Designing a minibinder against a PAAR motif protein

The surface that concerns us lies on a PAAR motif family protein from Burkholderia thailandensis. It is a patch of loops, rich in aromatic and other nonpolar side chains, and we began with a helical binder of 93 residues lying across it. Every structure and outcome here came from computation, and none was measured in an assay.

The target: MFAGFRNQKPRLFATLGSTTERGGQVTTATSGSSLWGRDVACVGDVVTYPDGRKSMIVDGAYFTPMSRTKPIALVGSRLSNGDRIVEAAVF

The starting binder, and our first lead: SEIKKEMKMLMKVIFQYMAIVSSFIYGTNNKDFEKKLMEILKNNDEEALRKLLEELQKEAEEKGVDEFVEEMLEEIEEMIEEYEELVKEEENQ

Here is the predicted structure of the unmutated complex.
């Protein structure tokens, strides 16, 4: 079992409302975990831009108890269009 | 200062990790635990933060938790130790 925590510097989780470098926001969050009322996002979740275009979270880290099948999204996670998450929505 | 910026970021990570770990130890989303963390933040109460970590460690030991949860608790303790070192460094500036 790969524990993504062991081999990575701790980073903030991305949630609904997390923002991206190119001005997007995370609009789906399907990990099943939440922090202070905001759902935590994972790979495959959607970022939506002000013009209505969308991209998808494509990297993260495995936090096995939170999700056994998809990496959890973090600040710094890349998106399918080359953007990346830059701000946590909680804290 | 650069030390204060580092302290703020480290505390945010500590809080997120403690909230996640508490949900695995106590079951689902533990709103009471999240409220305790917000009180600690409001009061800047480092001693209360240490006590809260000790409560998590005790509950995890009593219930038996998987290796991932144990590793997260160890990382949280290391981050709190790092935070306390940063507080001392700032005081000496």
């Amino acid at each position: 079992m790969f524990a993504g925590f062991r081999n990575q510097k701790p980073r903030l989780f991305a949630t609904l409302g997390s923002t991206t470098e190119r001005g997007g926001q995370v609009t789906t969050a399907t990990s099943g975990s939440s922090l202070w009322g905001r759902d935590v996002a994972c790979v495959g979740d959607v970022v939506t831009y002000p013009d209505g275009r969308k991209s998808m979270i494509v990297d993260g880290a495995y936090f096995t108890p939170m999700s056994r099948t998809k990496p959890i999204a973090l600040v710094g996670s890349r998106l399918s269009n080359g953007d990346r998450i830059v701000e946590a929505a909680v804290f | 200062s650069e030390i204060k910026k580092e302290m703020k970021m480290l505390m945010k990570v500590i809080f997120q990790y403690m909230a996640i770990v508490s949900s695995f130890i106590y079951g689902t989303n533990n709103k009471d635990f999240e409220k305790k963390l917000m009180e600690i933040l409001k009061n800047n109460d480092e001693e209360a933060l240490r006590k809260l970590l000790e409560e998590l460690q005790k509950e995890a030991e009593e219930k038996g938790v998987d290796e991932f949860v144990e590793e997260m608790l160890e990382e949280i303790e290391e981050m709190i130790e790092e935070y306390e070192e940063l507080v001392k460094e700032e005081e000496n500036q």

I'll refer to binder residues by position and keep names such as W36 for the target. Each design was made from the current lead, and its changes carried forward only if it took over.

1. We began with K to H at position 12, N to M at 29 and E to D at 34. The lysine had rested on the target's F91, the asparagine had grazed S34, and the glutamate had packed against W36 and hydrogen-bonded to it. When introduced into this binder, these changes were predicted to impair binding severely. No reliable bound arrangement emerged, so the cause stayed open, though aspartate may have been too short to reach the W36 backbone.

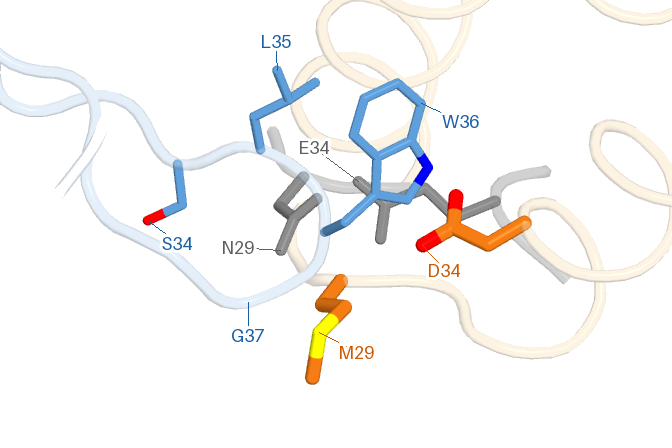
E to D at position 34 and N to M at 29 near target S34 and W36, with old side chains gray, new ones orange and target residues blue. Here and below, any dashes link polar atoms that lie close in one sampled model; the text counts only contacts that most of the models share.

2. Next came L to F at position 37, where the second helix met W36. This change was predicted to be highly detrimental to binding. Again the binder could not be placed with confidence, perhaps because a rigid ring did not fit the leucine's space.

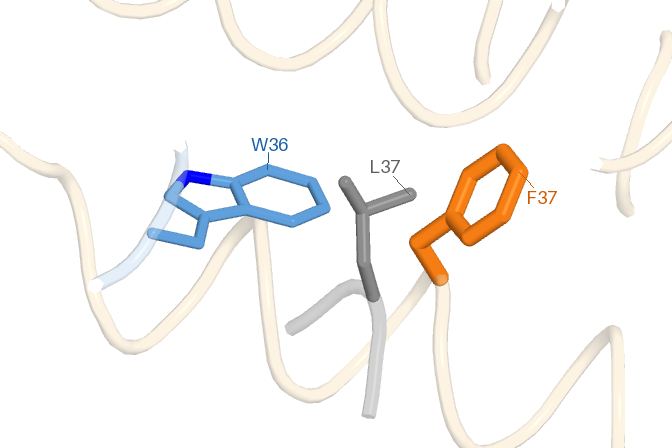
L to F at position 37, beside target W36.

3. E to L at position 67 replaced a fourth-helix glutamate with no lasting target contact. By prediction, the variant probably bound about as strongly as the current lead. The leucine found no partner either, and it was not kept.

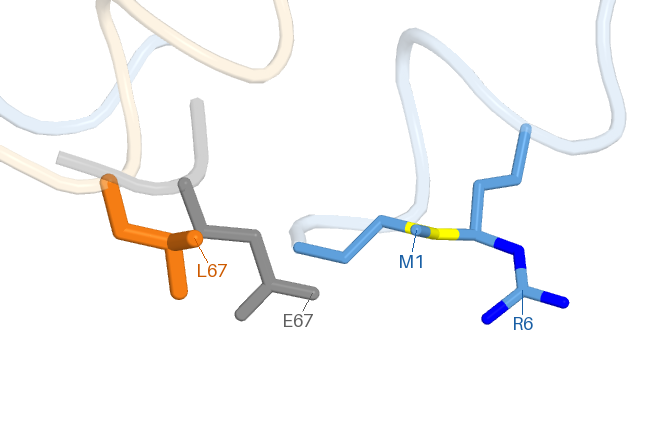
E to L at position 67, with target M1 and R6.

4. This design combined Y to Q at position 17, F to I at 68, E to I at 75 and M to V at 79. Between them, the old residues had covered the target's F5, P10, F13, F63 and P65. Put simply, the modelled binder stuck far less tightly. Position 68 kept its partners and 75 moved to F2 and A3, but the glutamine and valine only brushed the target. Thinner packing may have been the cost.

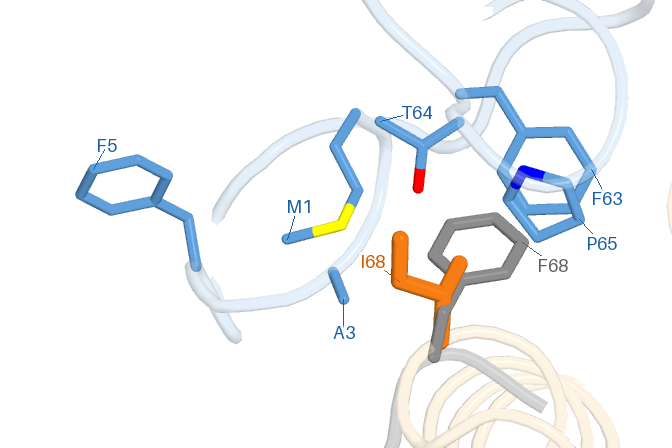
F to I at position 68, with target F63, T64 and P65.

5. Then came M to F at position 79, where the fourth helix leaned on P10. Once introduced, it improved predicted binding, and this design became the current lead. The ring settled on F5, suggesting a useful aromatic pairing, and the glutamine at 16 gained a hydrogen bond to the R11 backbone.

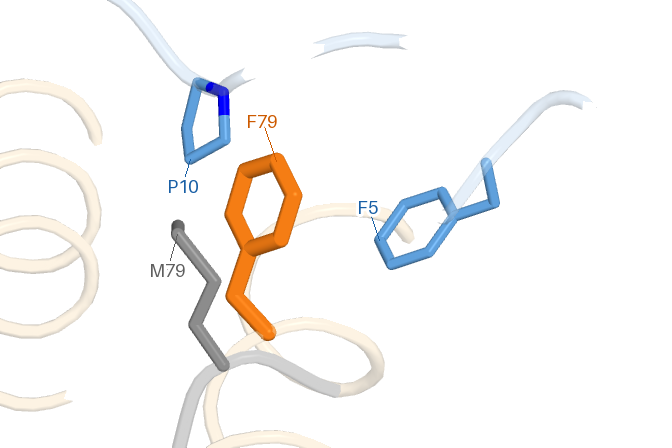
M to F at position 79, with target F5 and P10.

6. What about M to F at position 9, in the first helix, where methionine touched L12? Applied here, it was predicted to be detrimental. The ring reached both P10 and L12, so the contacts did not explain the loss.

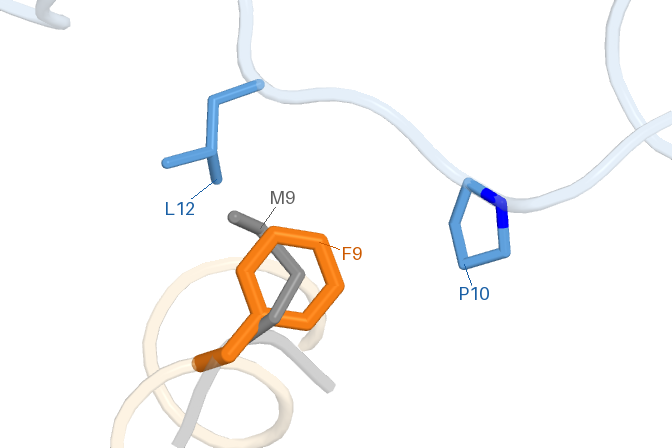
M to F at position 9, with target P10 and L12.

7. The next changes were L to Y at position 10, K to V at 12, E to F at 78 and F to Y at 79. Positions 10 and 78 had skimmed P10 and F5, respectively, while 12 lay against L12 and F91, and 79 against F5. The variant was expected to bind much less strongly. The rings at 10 and 78 gained packing, but valine missed F91 and position 79 moved to P10. Those departures may have outweighed the gains.

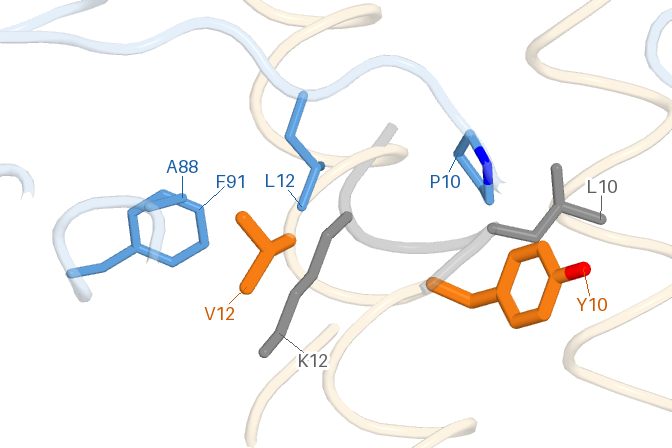
K to V at position 12 and L to Y at 10, with target P10, L12 and F91.

8. M to F at position 9 returned, with I to L at 20 and L to T at 52. The methionine had touched L12, the isoleucine had sat among F13, L35 and M66, and position 52 had no regular partner. In short, the binder was predicted to stick less tightly. The new leucine held only F13, a possible weakness, although the change at 9 had already hurt on its own.

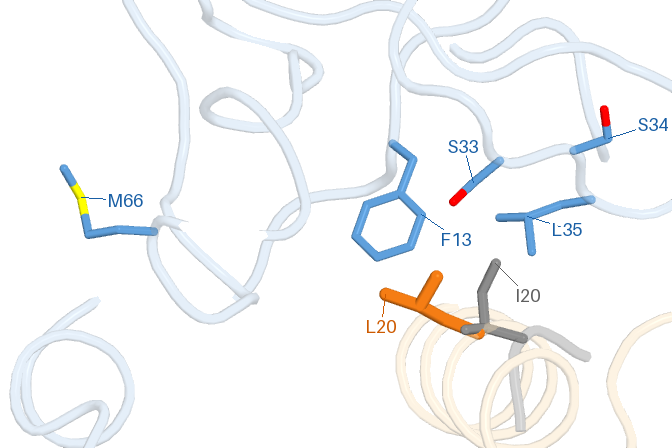
I to L at position 20, with target F13, L35 and M66.

9. Here we had Q to V at position 16, I to V at 20, E to R at 34 and L to M at 41. The glutamine had bonded to the R11 and F13 backbone and the glutamate to that of W36, while position 20 met F13, L35 and M66, and 41 met F91. Together, the changes sharply impaired computed binding. The binder shifted, those hydrogen bonds vanished and position 41 left F91. Valine's side chain cannot form hydrogen bonds, which plausibly contributed.

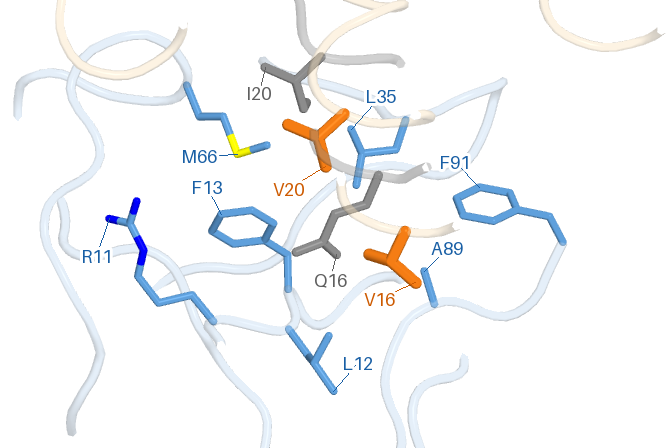
I to V at position 20 and Q to V at 16, with target R11, L12, F13, L35 and M66.

10. M to F at position 9 now came with Y to H at 17, F to E at 68 and E to D at 75. Position 9 had touched L12, 17 had touched F13, and 68 had covered F63, P65 and M66, while 75 lacked a steady partner. The combination was predicted to be beneficial and became the current lead. The binder shifted, with phenylalanine on P10 and L12, histidine on F13 and glutamate on T64 and P65. Perhaps the new placement suited the ring at 9, or the other changes paid for it.

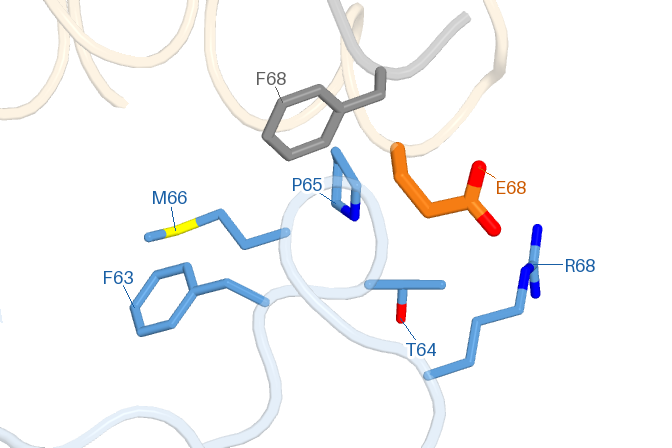
F to E at position 68, with target F63, T64, P65 and M66.

11. Next were I to W at position 3, I to K at 20, D to T at 75 and E to I at 89. Only position 20 had packed on the target, among F13, L35 and M66, though 75 grazed Q8. By prediction, this variant probably bound far less strongly. Lysine kept those neighbours and hydrogen-bonded to S33 and the S34 backbone, but a charge in such oily surroundings was likely costly.

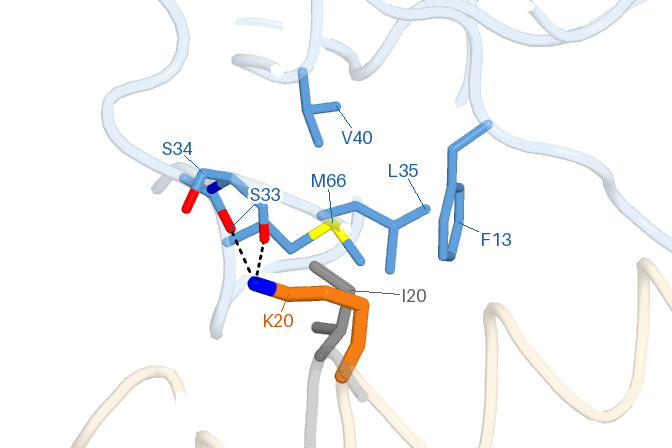
I to K at position 20, with target F13, S33, S34, L35 and M66.

12. I to L at position 20 was then tried alone, at that same cluster. Put simply, it made the modelled binder stick less tightly. Leucine kept the same partners, but the glutamine at 16 lost its hold on V90 and F91. Different branching may have altered how the helix sat.

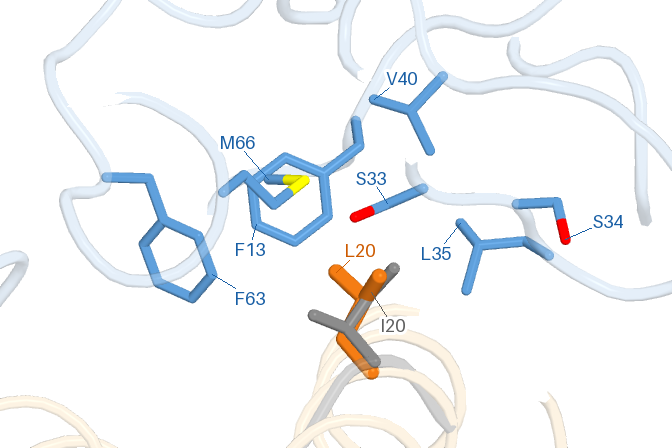
I to L at position 20, with target F13, L35, F63 and M66.

13. This design carried L to V at position 10, V to S at 69, E to S at 78 and L to V at 86. Positions 10 and 69 had rested on P10 and P65, 78 had brushed Q8, and 86 had no stable contact. When introduced, the changes greatly impaired predicted binding. Of these contacts, only a faint touch on P65 survived, suggesting that covering the prolines mattered.

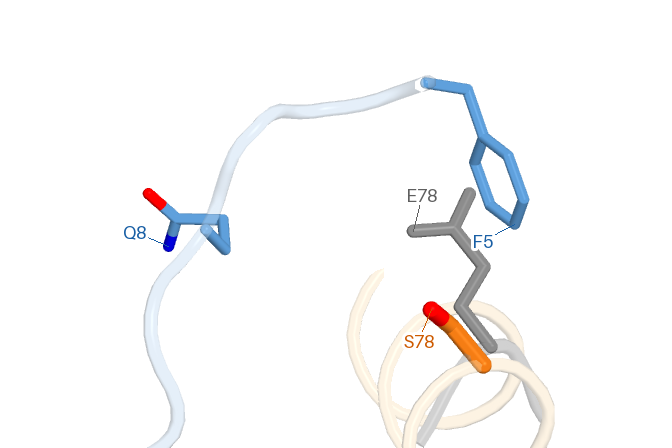
E to S at position 78, with target F5 and Q8.

14. E to K at position 6 reversed a first-helix charge that had no steady target partner. It was predicted to be neutral for binding, and the current lead stayed. The lysine was equally unengaged, which was presumably why.

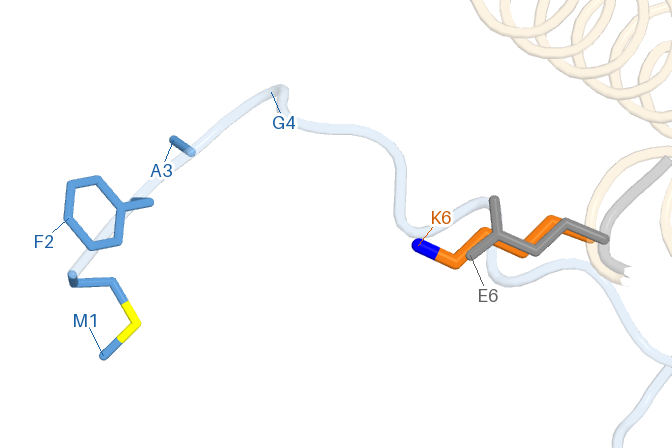
E to K at position 6, with target M1, F2, A3 and G4.

15. Then came F to Y at position 9, L to Q at 10 and E to L at 78. The first two residues had shared P10, the ring also met L12, and the glutamate had skimmed Q8. The variant was expected to bind less strongly. Tyrosine kept L12, but positions 9, 10 and 79 all lost P10, whose nonpolar ring may have been poorly served by more polar neighbours.

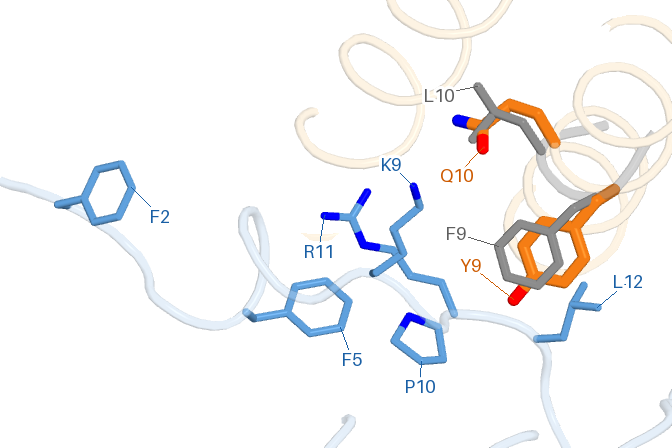
F to Y at position 9 and L to Q at 10, with target P10 and L12.

16. Now take F to G at position 9, Q to F at 16 and E to S at 78. Position 9 had covered P10 and L12, 16 had bonded to the backbone at F13, V90 and F91, and 78 had grazed Q8. In plain terms, the binder was predicted to stick far less tightly. It shifted, and positions 9 and 78 lost contact. The new ring packed widely, from L12 to F91, but probably could not make up for the missing hydrogen bonds and the side chain lost at 9.

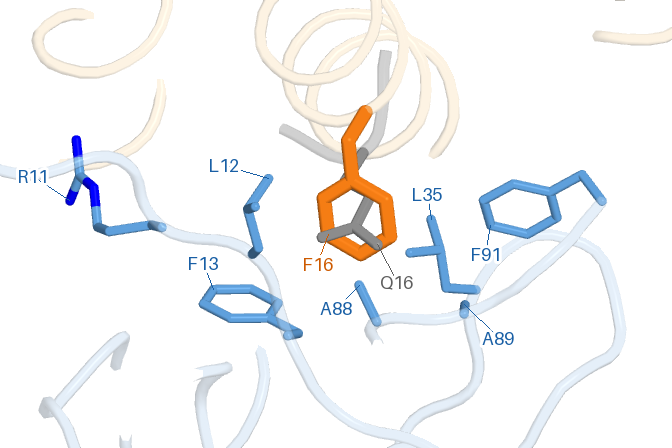
Q to F at position 16, with target L12, F13, L35, A88, A89 and F91.

17. L to G at position 86 removed a side chain late in the fourth helix that had no persistent target contact. When introduced, it had essentially no effect on predicted binding and was not kept. Glycine made no steady contact either, so there was apparently little to lose.

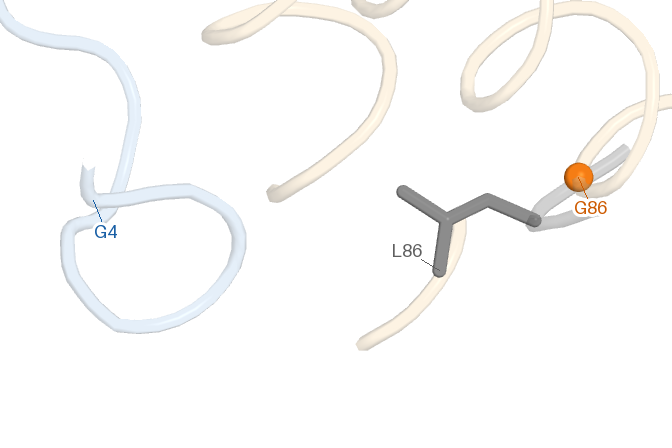
L to G at position 86, with target G4.

18. Next came L to S at position 10, V to Y at 13, L to M at 41 and E to R at 89. Position 10 had touched P10, 13 had spanned P10, R11 and L12, and 41 had met F91, while 89 was unengaged. The set was predicted to be strongly detrimental. Methionine kept F91, but serine lost P10 and tyrosine held only P10. The ring may have been too bulky so close to that loop.

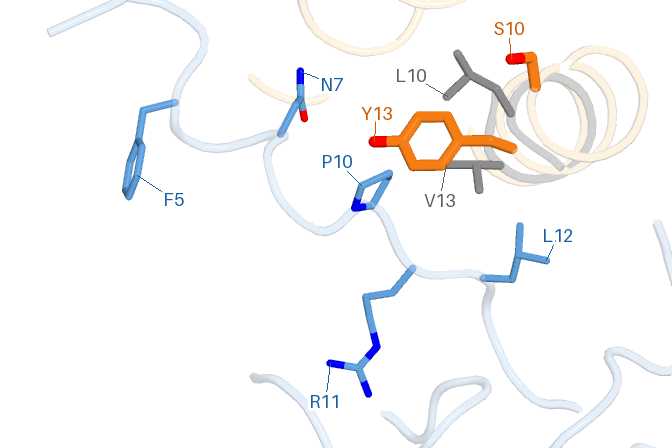
V to Y at position 13 and L to S at 10, with target P10, R11 and L12.

19. This design joined V to S at position 13, N to D at 29 and E to L at 82. The valine had lain along P10, R11 and L12, the loop asparagine had brushed S34, and the glutamate had no regular partner. The variant was predicted to bind more strongly and became the current lead. Serine kept P10 and hydrogen-bonded to the R11 backbone, leucine packed against F2 and F5, and aspartate made no steady contact. Either new interaction could have helped.

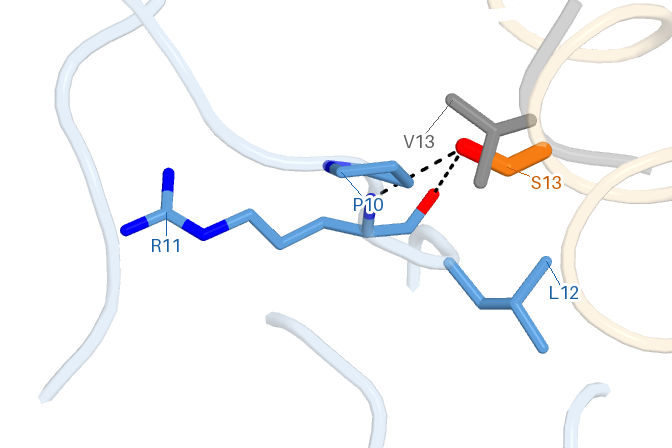
V to S at position 13, with target P10, R11 and L12.

That last design was the best overall, with a confidently modelled interface and far better predicted binding than the start. It carried F at position 79 from design 5; F at 9, H at 17, E at 68 and D at 75 from design 10; and its own S at 13, D at 29 and L at 82.

The final binder: SEIKKEMKFLMKSIFQHMAIVSSFIYGTDNKDFEKKLMEILKNNDEEALRKLLEELQKEAEEKGVDEEVEEMLEDIEEFIELYEELVKEEENQ

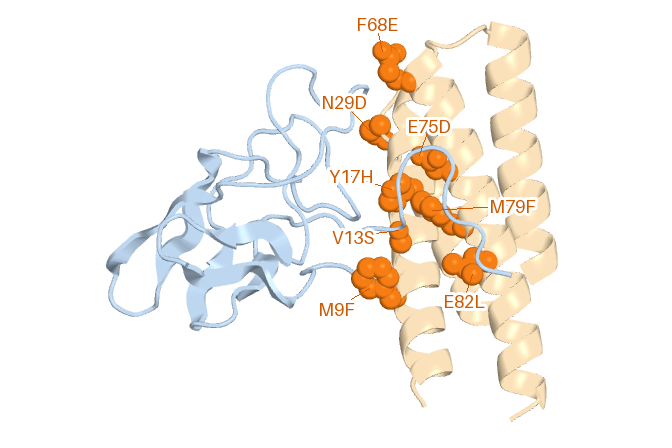
The whole final complex, with the target pale blue, the binder pale orange and side chains that differ from the start as orange spheres.

So what did this target want? In the first helix, the predictions favored polar side chains that could bond to loop backbone, glutamine at 16 and possibly serine at 13, set among nonpolar ones: leucine at 10 on P10, and isoleucine at 20 among F13, L35 and M66. Around W36 they favored keeping leucine at 37 and probably glutamate at 34, while lysine at 12 and leucine at 41 stayed against F91. Along the fourth helix, they favored phenylalanine at 79 against F5 and, less certainly, leucine at 82 beside it and valine at 69 on P65.

Single changes argued against phenylalanine at 37 and even leucine at 20. Grouped changes, where blame was harder to assign, argued against a charge at 20, a nonpolar residue at 16, a large ring at 13 and uncovering the prolines. Extra contact alone did not guarantee better predicted binding: phenylalanine at 9 touched more of the target, yet it was carried forward only in the company of other changes.